The starting design was a 122-residue nanobody (VHH) that lay across the strands and adjoining loops of its target, a thioesterase superfamily protein from Desulfurellales. All structures and binding outcomes described here were predicted by computation, and none was measured in an assay.

Target sequence: MAELAYKTKIYYDDTDAGGVVYYANYLKLYERAKQEFFLMKGCNLFRLHYDGIYLIVKEVRANYIKSLRLGEEALVFVDVKKIKKASIELYFQIKVKDELRAEAEILSVAVDTNSRIVKLPDCVSKLLT

Starting binder sequence: QVQLQESGGGLVQPGGSLRLSCAASGFTISKSWMYWVRQAPEKGLEWVSTILPSGGSTYYKDSVKGRFTVSRDNAKNTLYLQMNSLKPEDAAQYYCARSGPGIFSGSSFDYRGQGTQVTVSS

The two are predicted to dock like this:
């Protein structure tokens, strides 16, 4: 079940001239929600970063249902779809109130400072147990 | 050629149940994000549920959670919506859909069928 992990108002710097969020800026919303989701689960990705372990986005599949507009409150929900030895796939929904606006599946892979694939940290790999 | 054909709507009393079907051709539903959407008179198109392509995880609008269940039969290329505990506010024309062409000109559900009417009345 998807959990609310991040919410934010849509500000001018998120939008184009027409007052809607440009498609690439949705990735910032998903990334923030990912970090907050792991933090809620006791997995501090900020600490892992300084320890030399990165969760790098490998693939994004996104659907854009209805625009996010200036001044709206975006609610970003996260669900864990699949965990493998070195990768995790997350599903995201962005809602305004109860209305679905966007969704994505994002595949992340654990790497070290040399960009070599490594085993997921235990705090990540345990999310489906 | 992509086709979507909805069926299974009807008239029920409050608390009743219906099962909608959506027969798809021209694409494989198990490889697509599939949706149920609905439209009541003089209202816009409303998202109801999503089923994901691979593992078939399902997601619902809060107002239908626990009452509606989306499913699919991959062998028949058919999507279903089981609707239980129906309420007057669920009355609408129901469509199945896949992702549409884009969101920067409006809503982006690709619905092609005529839909099926769900009417809830005493």
């Amino acid at each position: 079940m998807a959990e609310l992990a991040y919410k934010t108002k849509i500000y001018y710097d998120d939008t184009d001239a027409g007052g809607v969020v440009y498609y690439a800026n949705y990735l910032k919303l998903y990334e923030r929600a990912k970090q907050e989701f792991f933090l809620m689960k006791g997995c501090n990705l900020f600490r892992l970063h300084y320890d030399g372990i990165y969760l790098i986005v490998k693939e994004v599949r996104a659907n854009y249902i209805k625009s996010l507009r200036l001044g709206e409150e975006a609610l970003v929900f996260v669900d864990v779809k699949k965990i493998k030895k070195a990768s995790i796939e997350l599903y995201f929904q962005i809602k305004v109130k109860d209305e679905l606006r966007a969704e994505a599946e994002i595949l992340s892979v654990a790497v070290d400072t040399n960009s070599r694939i490594v085993k997921l940290p235990d705090c990540v790999s345990k999310l489906l147990t | 050629q992509v086709q979507l054909q909805e069926s299974g709507g009807g008239l029920v009393q409050p608390g009743g149940s219906l099962r909608l079907s959506c027969a798809a051709s021209g694409f494989t539903i198990s490889k697509s994000w599939m949706y149920w959407v609905r439209q009541a008179p003089e209202k816009g198109l409303e998202w109801v549920s999503t089923i994901l392509p691979s593992g078939g995880s399902t997601y619902y609008k809060d107002s239908v959670k626990g009452r509606f269940t989306v499913s699919r039969d991959n062998a028949k290329n058919t999507l279903y919506l089981q609707m239980n505990s129906l309420k007057p506010e669920d009355a609408a024309q129901y469509y199945c859909a896949r992702s549409g062409p884009g969101i920067f000109s409006g809503s982006s559900f690709d619905y092609r069928g005529q839909g099926t009417q769900v009417t809830v009345s005493s």

Residues are numbered sequentially along each chain, not by an antibody scheme. In the binder's CDR1, Trp33 and Tyr35 lay over target Asn63 and Glu103, with Trp33 also hydrogen bonding to target Glu105. In CDR2, Leu52 rested on target Lys81 and Tyr91, and Tyr59 reached target Asp79. CDR3 gathered around target Ile65. From the framework, Trp47 met target Lys95 and Leu100, and Lys61 formed a salt bridge with target Asp98.

## Trial 1: position 59

Changing binder Tyr59 to Thr gave a large predicted loss against the starting design. The tyrosine had lain against target Ala2, Asp79 and Tyr91 and hydrogen bonded to Asp79. The variant could not be placed reliably on the target, probably because threonine was too short to reach these partners.

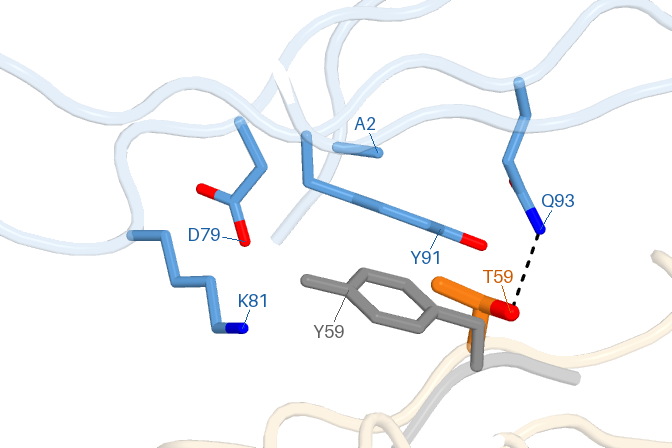
Binder Tyr59 to Thr, with the old side chain in gray, the new one in orange, and target Ala2, Asp79, Lys81, Tyr91 and Gln93 in blue. These views use one predicted model apiece and draw its polar contacts as dashes; the text goes by what most predictions agree on, which may be fewer bonds.

## Trial 2: positions 59 and 106

Binder Tyr59 to His, together with Gly106 to Met, was expected to hurt greatly. Histidine kept a ring but lacked tyrosine's reach toward target Asp79, while methionine added bulk where glycine had only grazed target Ile65. No dependable complex emerged, and either substitution could have been responsible.

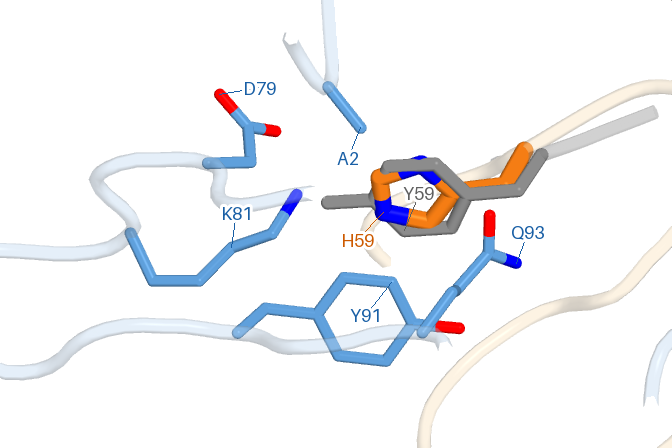
Binder Tyr59 to His beside target Ala2, Asp79, Lys81, Tyr91 and Gln93.

## Trial 3: position 107

In the binder's CDR3, Ser107 to Glu produced a large predicted loss. The serine had made only glancing contact with target Ile65, yet the variant had no well-defined binding mode. A charge beside that hydrophobic residue may have been unfavorable, but the contacts did not explain so large an effect.

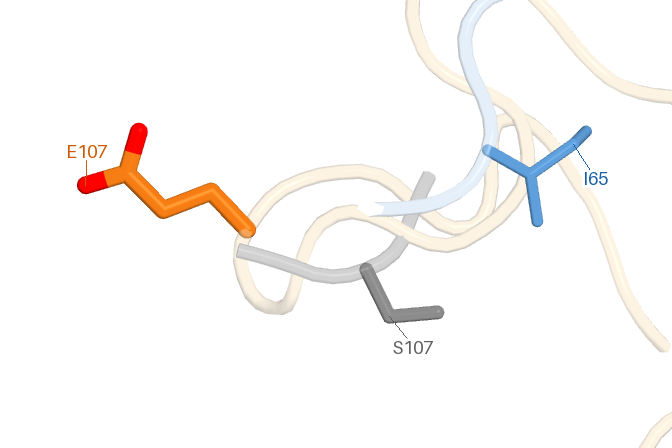
Binder Ser107 to Glu near target Ile65, with the variant overlaid on the earlier design's pose.

## Trial 4: position 59

Binder Tyr59 to Leu was expected to hurt severely. The variant's placement was uncertain. Leucine offered neither a flat ring to set against target Tyr91 nor a hydrogen bond donor for target Asp79, suggesting that hydrophobic bulk alone was insufficient here.

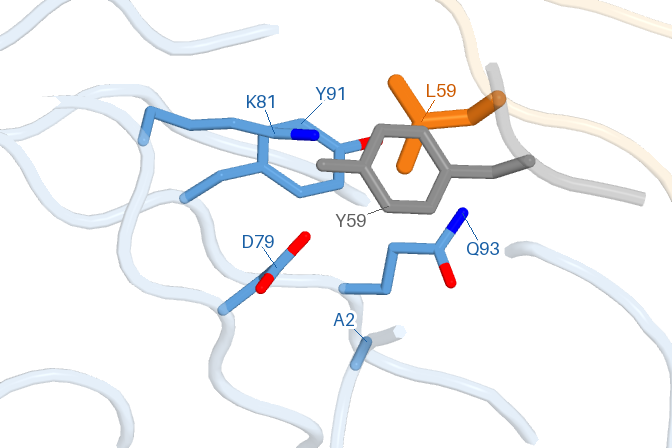
Binder Tyr59 to Leu among target Ala2, Asp79, Lys81, Tyr91 and Gln93.

## Trial 5: positions 50 and 53

Pairing Thr50 to Arg with Pro53 to Tyr in the binder led to a large predicted loss. Thr50 had lightly brushed target Tyr91, Gln93, Leu100 and Glu103, and Pro53 had skirted target Arg61 and Glu105. No reliable complex was obtained. The larger side chains may have crowded the interface, although their effects could not be separated.

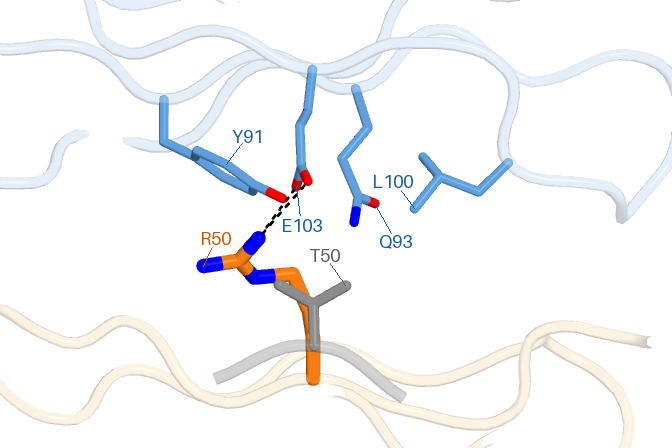
Binder Thr50 to Arg with target Tyr91, Gln93, Leu100 and Glu103.

## Trial 6: position 52

For binder Leu52 to Asn, the predicted loss was large. Leucine had packed against target Lys81 and Tyr91, whereas the variant found no convincing position. Asparagine is similar in size but polar, so it probably made a poorer partner for the lysine's hydrocarbon stem and the tyrosine ring.

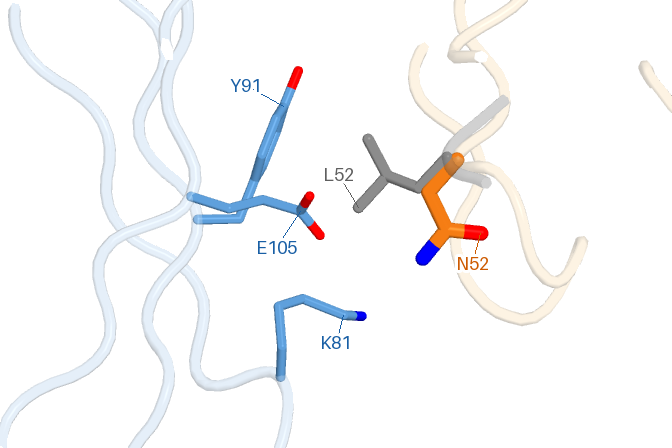
Binder Leu52 to Asn, superimposed on the earlier pose, near target Lys81, Tyr91 and Glu105.

## Trial 7: positions 53, 105 and 109

Three binder substitutions, Pro53 to Arg, Ser105 to Arg and Phe109 to Tyr, together gave a predicted gain, and the variant became the current lead. Where proline had made little contact, Arg53 formed a salt bridge with target Glu105 and leaned on target Arg61 despite their like charges. Arg105, like the serine before it, had no lasting partner, and Tyr109 kept phenylalanine's contact with target Ile65. Elsewhere, binder Ile103 left target Tyr64, and binder Phe104 left target Tyr23. No single substitution could be credited.

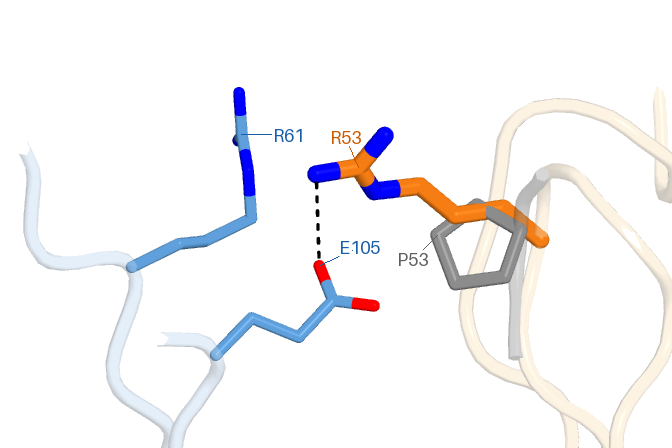
Binder Pro53 to Arg beside target Arg61 and Glu105.

## Trial 8: positions 59 and 107

Binder Tyr59 to Arg with Ser107 to Ile was expected to hurt relative to the current lead. Arg59 retained the packing against target Ala2, Asp79, Tyr91 and Gln93, and replaced the hydrogen bond to Asp79 with a salt bridge. Position 107 exchanged a main-chain hydrogen bond with target Ile65 for packing against it, and binder Ile103 gained contact with target Tyr64, Ile65 and Lys66. Losing the aromatic ring or the main-chain bond may have outweighed these additions.

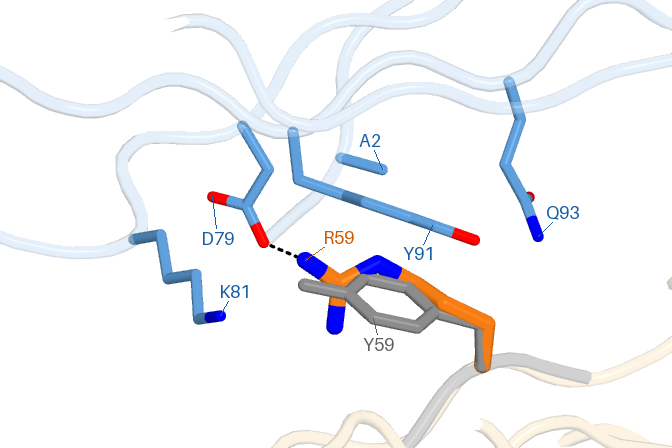
Binder Tyr59 to Arg with target Ala2, Asp79, Lys81, Tyr91 and Gln93.

## Trial 9: positions 33 and 104

Binder Trp33 to Phe and Phe104 to Gly left predicted binding about unchanged and were not kept. The smaller ring at 33 stayed on target Asn63, Glu103 and Glu105 but gave up target Arg61 and Ala104. Phe104 had lacked a stable partner, whereas the Gly104 backbone hydrogen bonded to target Ser67. Among other shifts, binder Arg105 paired with target Asp16, while binder Lys61 and Ser63 lost hydrogen bonds to target Asp98. These changes may have offset one another.

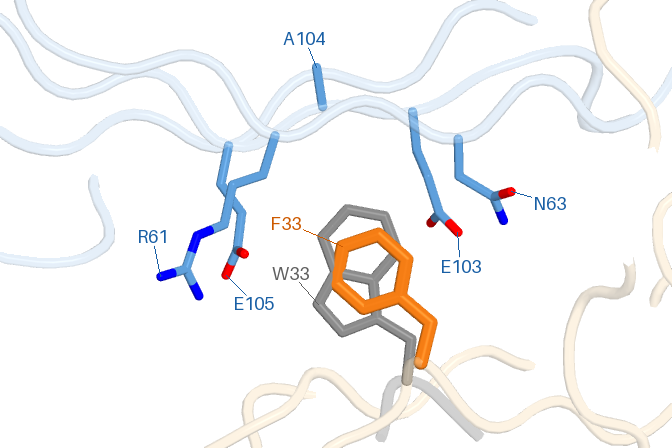
Binder Trp33 to Phe against target Arg61, Asn63, Glu103, Ala104 and Glu105.

## Trial 10: positions 53 and 99

Reverting binder Arg53 to Pro while changing Ser99 to Leu was expected to help, and both were carried forward. Serine had scarcely reached target Asn63 in the preceding lead, but leucine packed against both that residue and target Ile65. Position 53 lost its salt bridge to target Glu105 and its like-charge encounter with target Arg61.

Other contacts also adjusted: binder Trp33 traded target Ala104 for Tyr91, binder Tyr35 exchanged its hydrogen bond to target Asn63 for packing on Ile65, and the backbone of binder Trp47 bonded to target Glu99. Better hydrophobic packing was a plausible explanation, although the leucine was not tested alone.

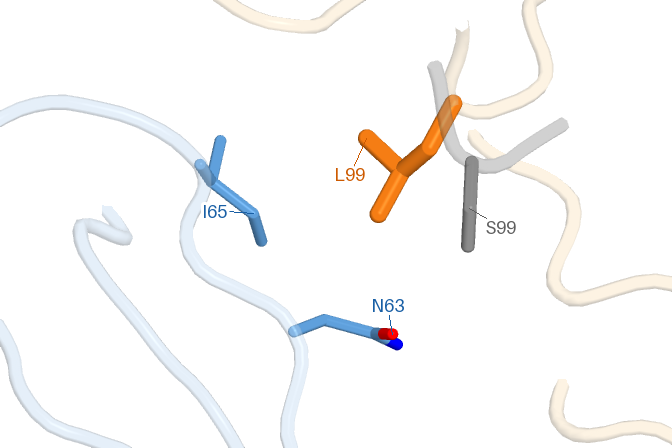
Binder Ser99 to Leu next to target Asn63 and Ile65.

## Trial 11: position 54

Binder Ser54 to Arg brought a predicted gain and entered the current lead. Serine had made no persistent contact, and the arginine merely came close to target Arg61, which carries the same charge. The contacts did not account for the improvement.

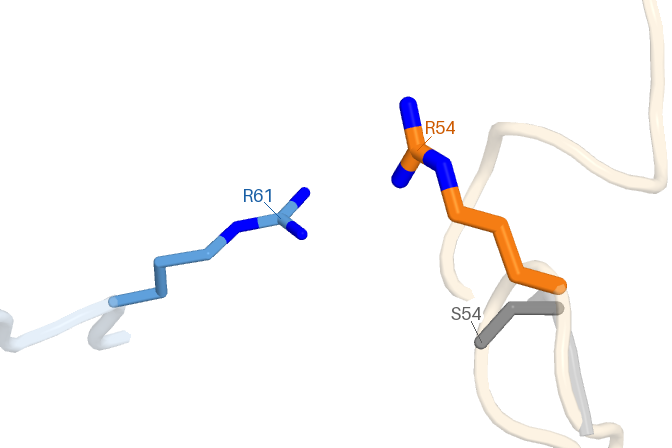
Binder Ser54 to Arg near target Arg61.

## Trial 12: position 52

Changing binder Leu52 to Arg resulted in a predicted loss. Arginine preserved the packing on target Lys81 and Tyr91 and added salt bridges to target Glu89 and Glu105, while binder Tyr59, Phe104 and Arg105 also gained contacts. However, its positive charge lay close to target Lys81. That repulsion, or the cost of stripping water from a charged group, may have exceeded the value of the new interactions.

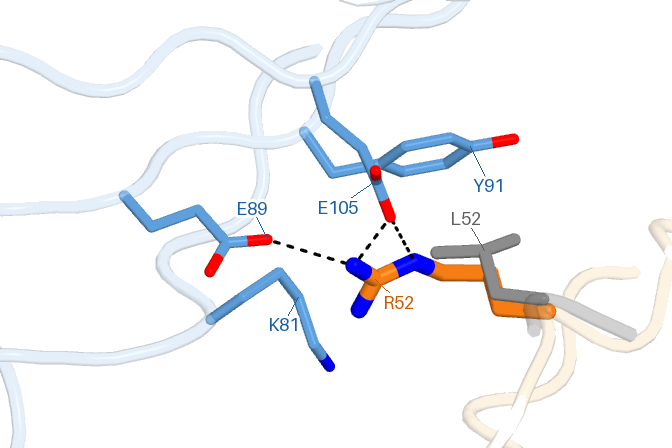
Binder Leu52 to Arg among target Lys81, Glu89, Tyr91 and Glu105.

## Trial 13: positions 33 and 107

Together, binder Trp33 to His and Ser107 to Ile were expected to hurt greatly. Tryptophan had covered target Asn63, Tyr91, Glu103 and Glu105, and serine had just brushed target Ile65. The variant could not be positioned with confidence. A smaller, more polar ring may have covered the strands poorly, but the isoleucine could also have contributed.

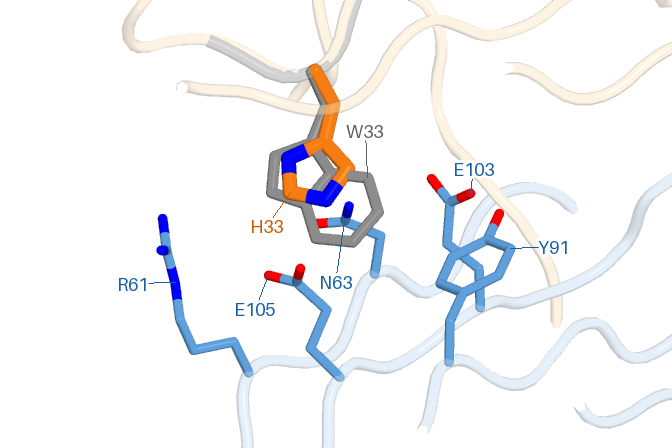
Binder Trp33 to His, laid onto the earlier pose, with target Arg61, Asn63, Tyr91, Glu103 and Glu105.

## Trial 14: positions 52, 59 and 99

The binder combination of Leu52 to Asn, Tyr59 to Pro and Leu99 to Ile gave a large predicted loss. It removed the leucine against target Lys81, the tyrosine bonded to target Asp79 and the leucine over target Asn63 and Ile65, leaving no trustworthy complex. Asn52 alone had been damaging in the starting design, so little could be inferred about the other two substitutions.

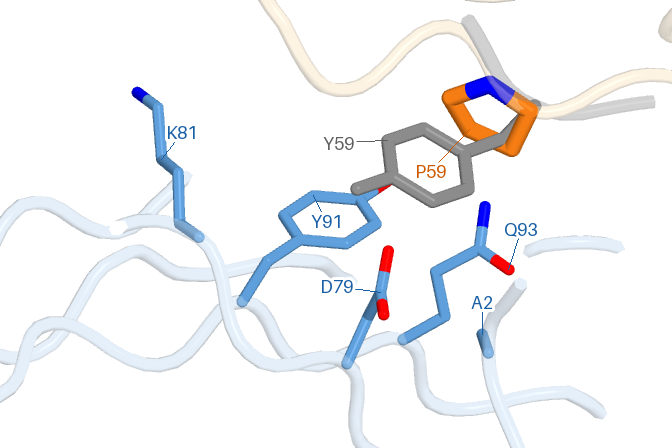
Binder Tyr59 to Pro beside target Ala2, Asp79, Lys81, Tyr91 and Gln93.

## Trial 15: positions 33 and 104

Binder Trp33 to Phe and Phe104 to Gly, repeated on the current lead, were expected to help and were retained. Phe33 kept tryptophan's contacts with target Glu103 and Glu105 and met target Arg61 in place of Asn63 and Tyr91. Gly104 lightly touched target Ser67, where phenylalanine had held no consistent contact, and binder Ser108 lost its packing on target Ile65.

These contacts offered no clear reason for the gain. The same pair had been neutral in trial 9, so its value apparently depended on the intervening changes at binder positions 53, 54 and 99.

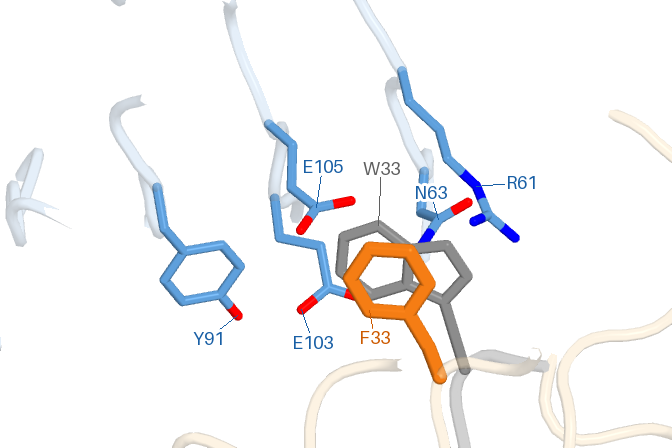
Binder Trp33 to Phe with target Arg61, Asn63, Tyr91, Glu103 and Glu105.

## Trial 16: positions 33 and 59

With binder Phe33 to Gln and Tyr59 to Val, a large loss was predicted. The two rings had covered separate target patches, one around Glu103 and Glu105 and the other around Asp79 and Tyr91, and the variant had no reliable binding mode. The valine resembled earlier short replacements at 59 and may have sufficed to cause the loss.

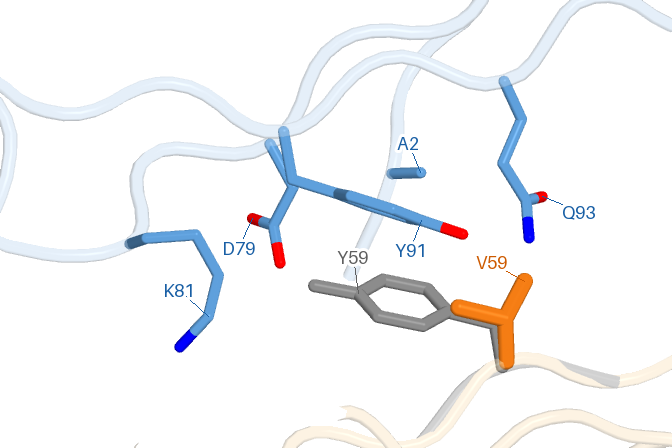
Binder Tyr59 to Val, overlaid on the earlier pose, near target Ala2, Asp79, Lys81, Tyr91 and Gln93.

## The final design and what the predictions favored

The best design came from trial 15 and showed a large predicted gain over the start, with a confidently modelled interface. It carried Trp33 to Phe, Ser54 to Arg, Ser99 to Leu, Phe104 to Gly, Ser105 to Arg and Phe109 to Tyr.

Final binder sequence: QVQLQESGGGLVQPGGSLRLSCAASGFTISKSFMYWVRQAPEKGLEWVSTILPRGGSTYYKDSVKGRFTVSRDNAKNTLYLQMNSLKPEDAAQYYCARLGPGIGRGSSYDYRGQGTQVTVSS

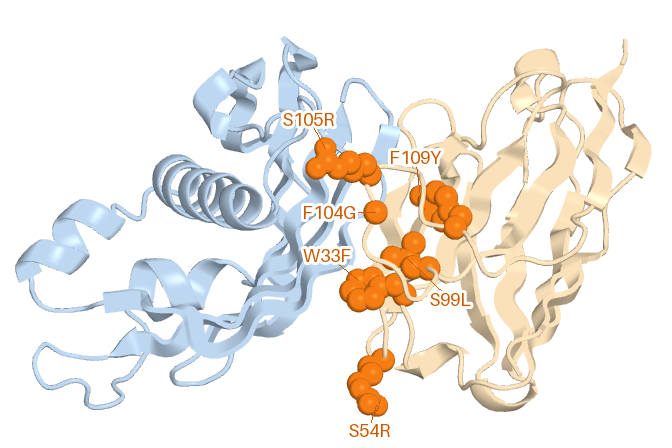
The whole final complex, with the target in pale blue, the binder in pale orange and the side chains that differ from the start as orange spheres.

The predictions favored aromatic and hydrophobic side chains laid across the target's strands, supported by specific hydrogen bonds. The clearest preferences in the binder were tyrosine at 59, packing on target Tyr91 and bonding to target Asp79, and nonpolar leucine at 52, against target Lys81 and Tyr91. Position 33 accepted phenylalanine or tryptophan over target Glu103 and Glu105.

Around target Ile65, the favored design placed binder Tyr35, Leu99 and Tyr109, with a main-chain hydrogen bond from binder Ser108. Framework Trp47, Lys61 and Asp62 engaged the target from Lys95 to Leu100 but were never varied. Arginine was preferred to serine at binder position 54 for reasons that remained unclear.

The predictions argued against shortening binder Tyr59, putting asparagine or arginine at 52, placing glutamate at 107, and enlarging 50 and 53 together. Polar replacements at 33 also fared poorly, though they were tested only in combinations. Despite the many charges on this target surface, added salt bridges were an unreliable guide to predicted binding, and the favored designs preserved their aromatic and hydrophobic packing.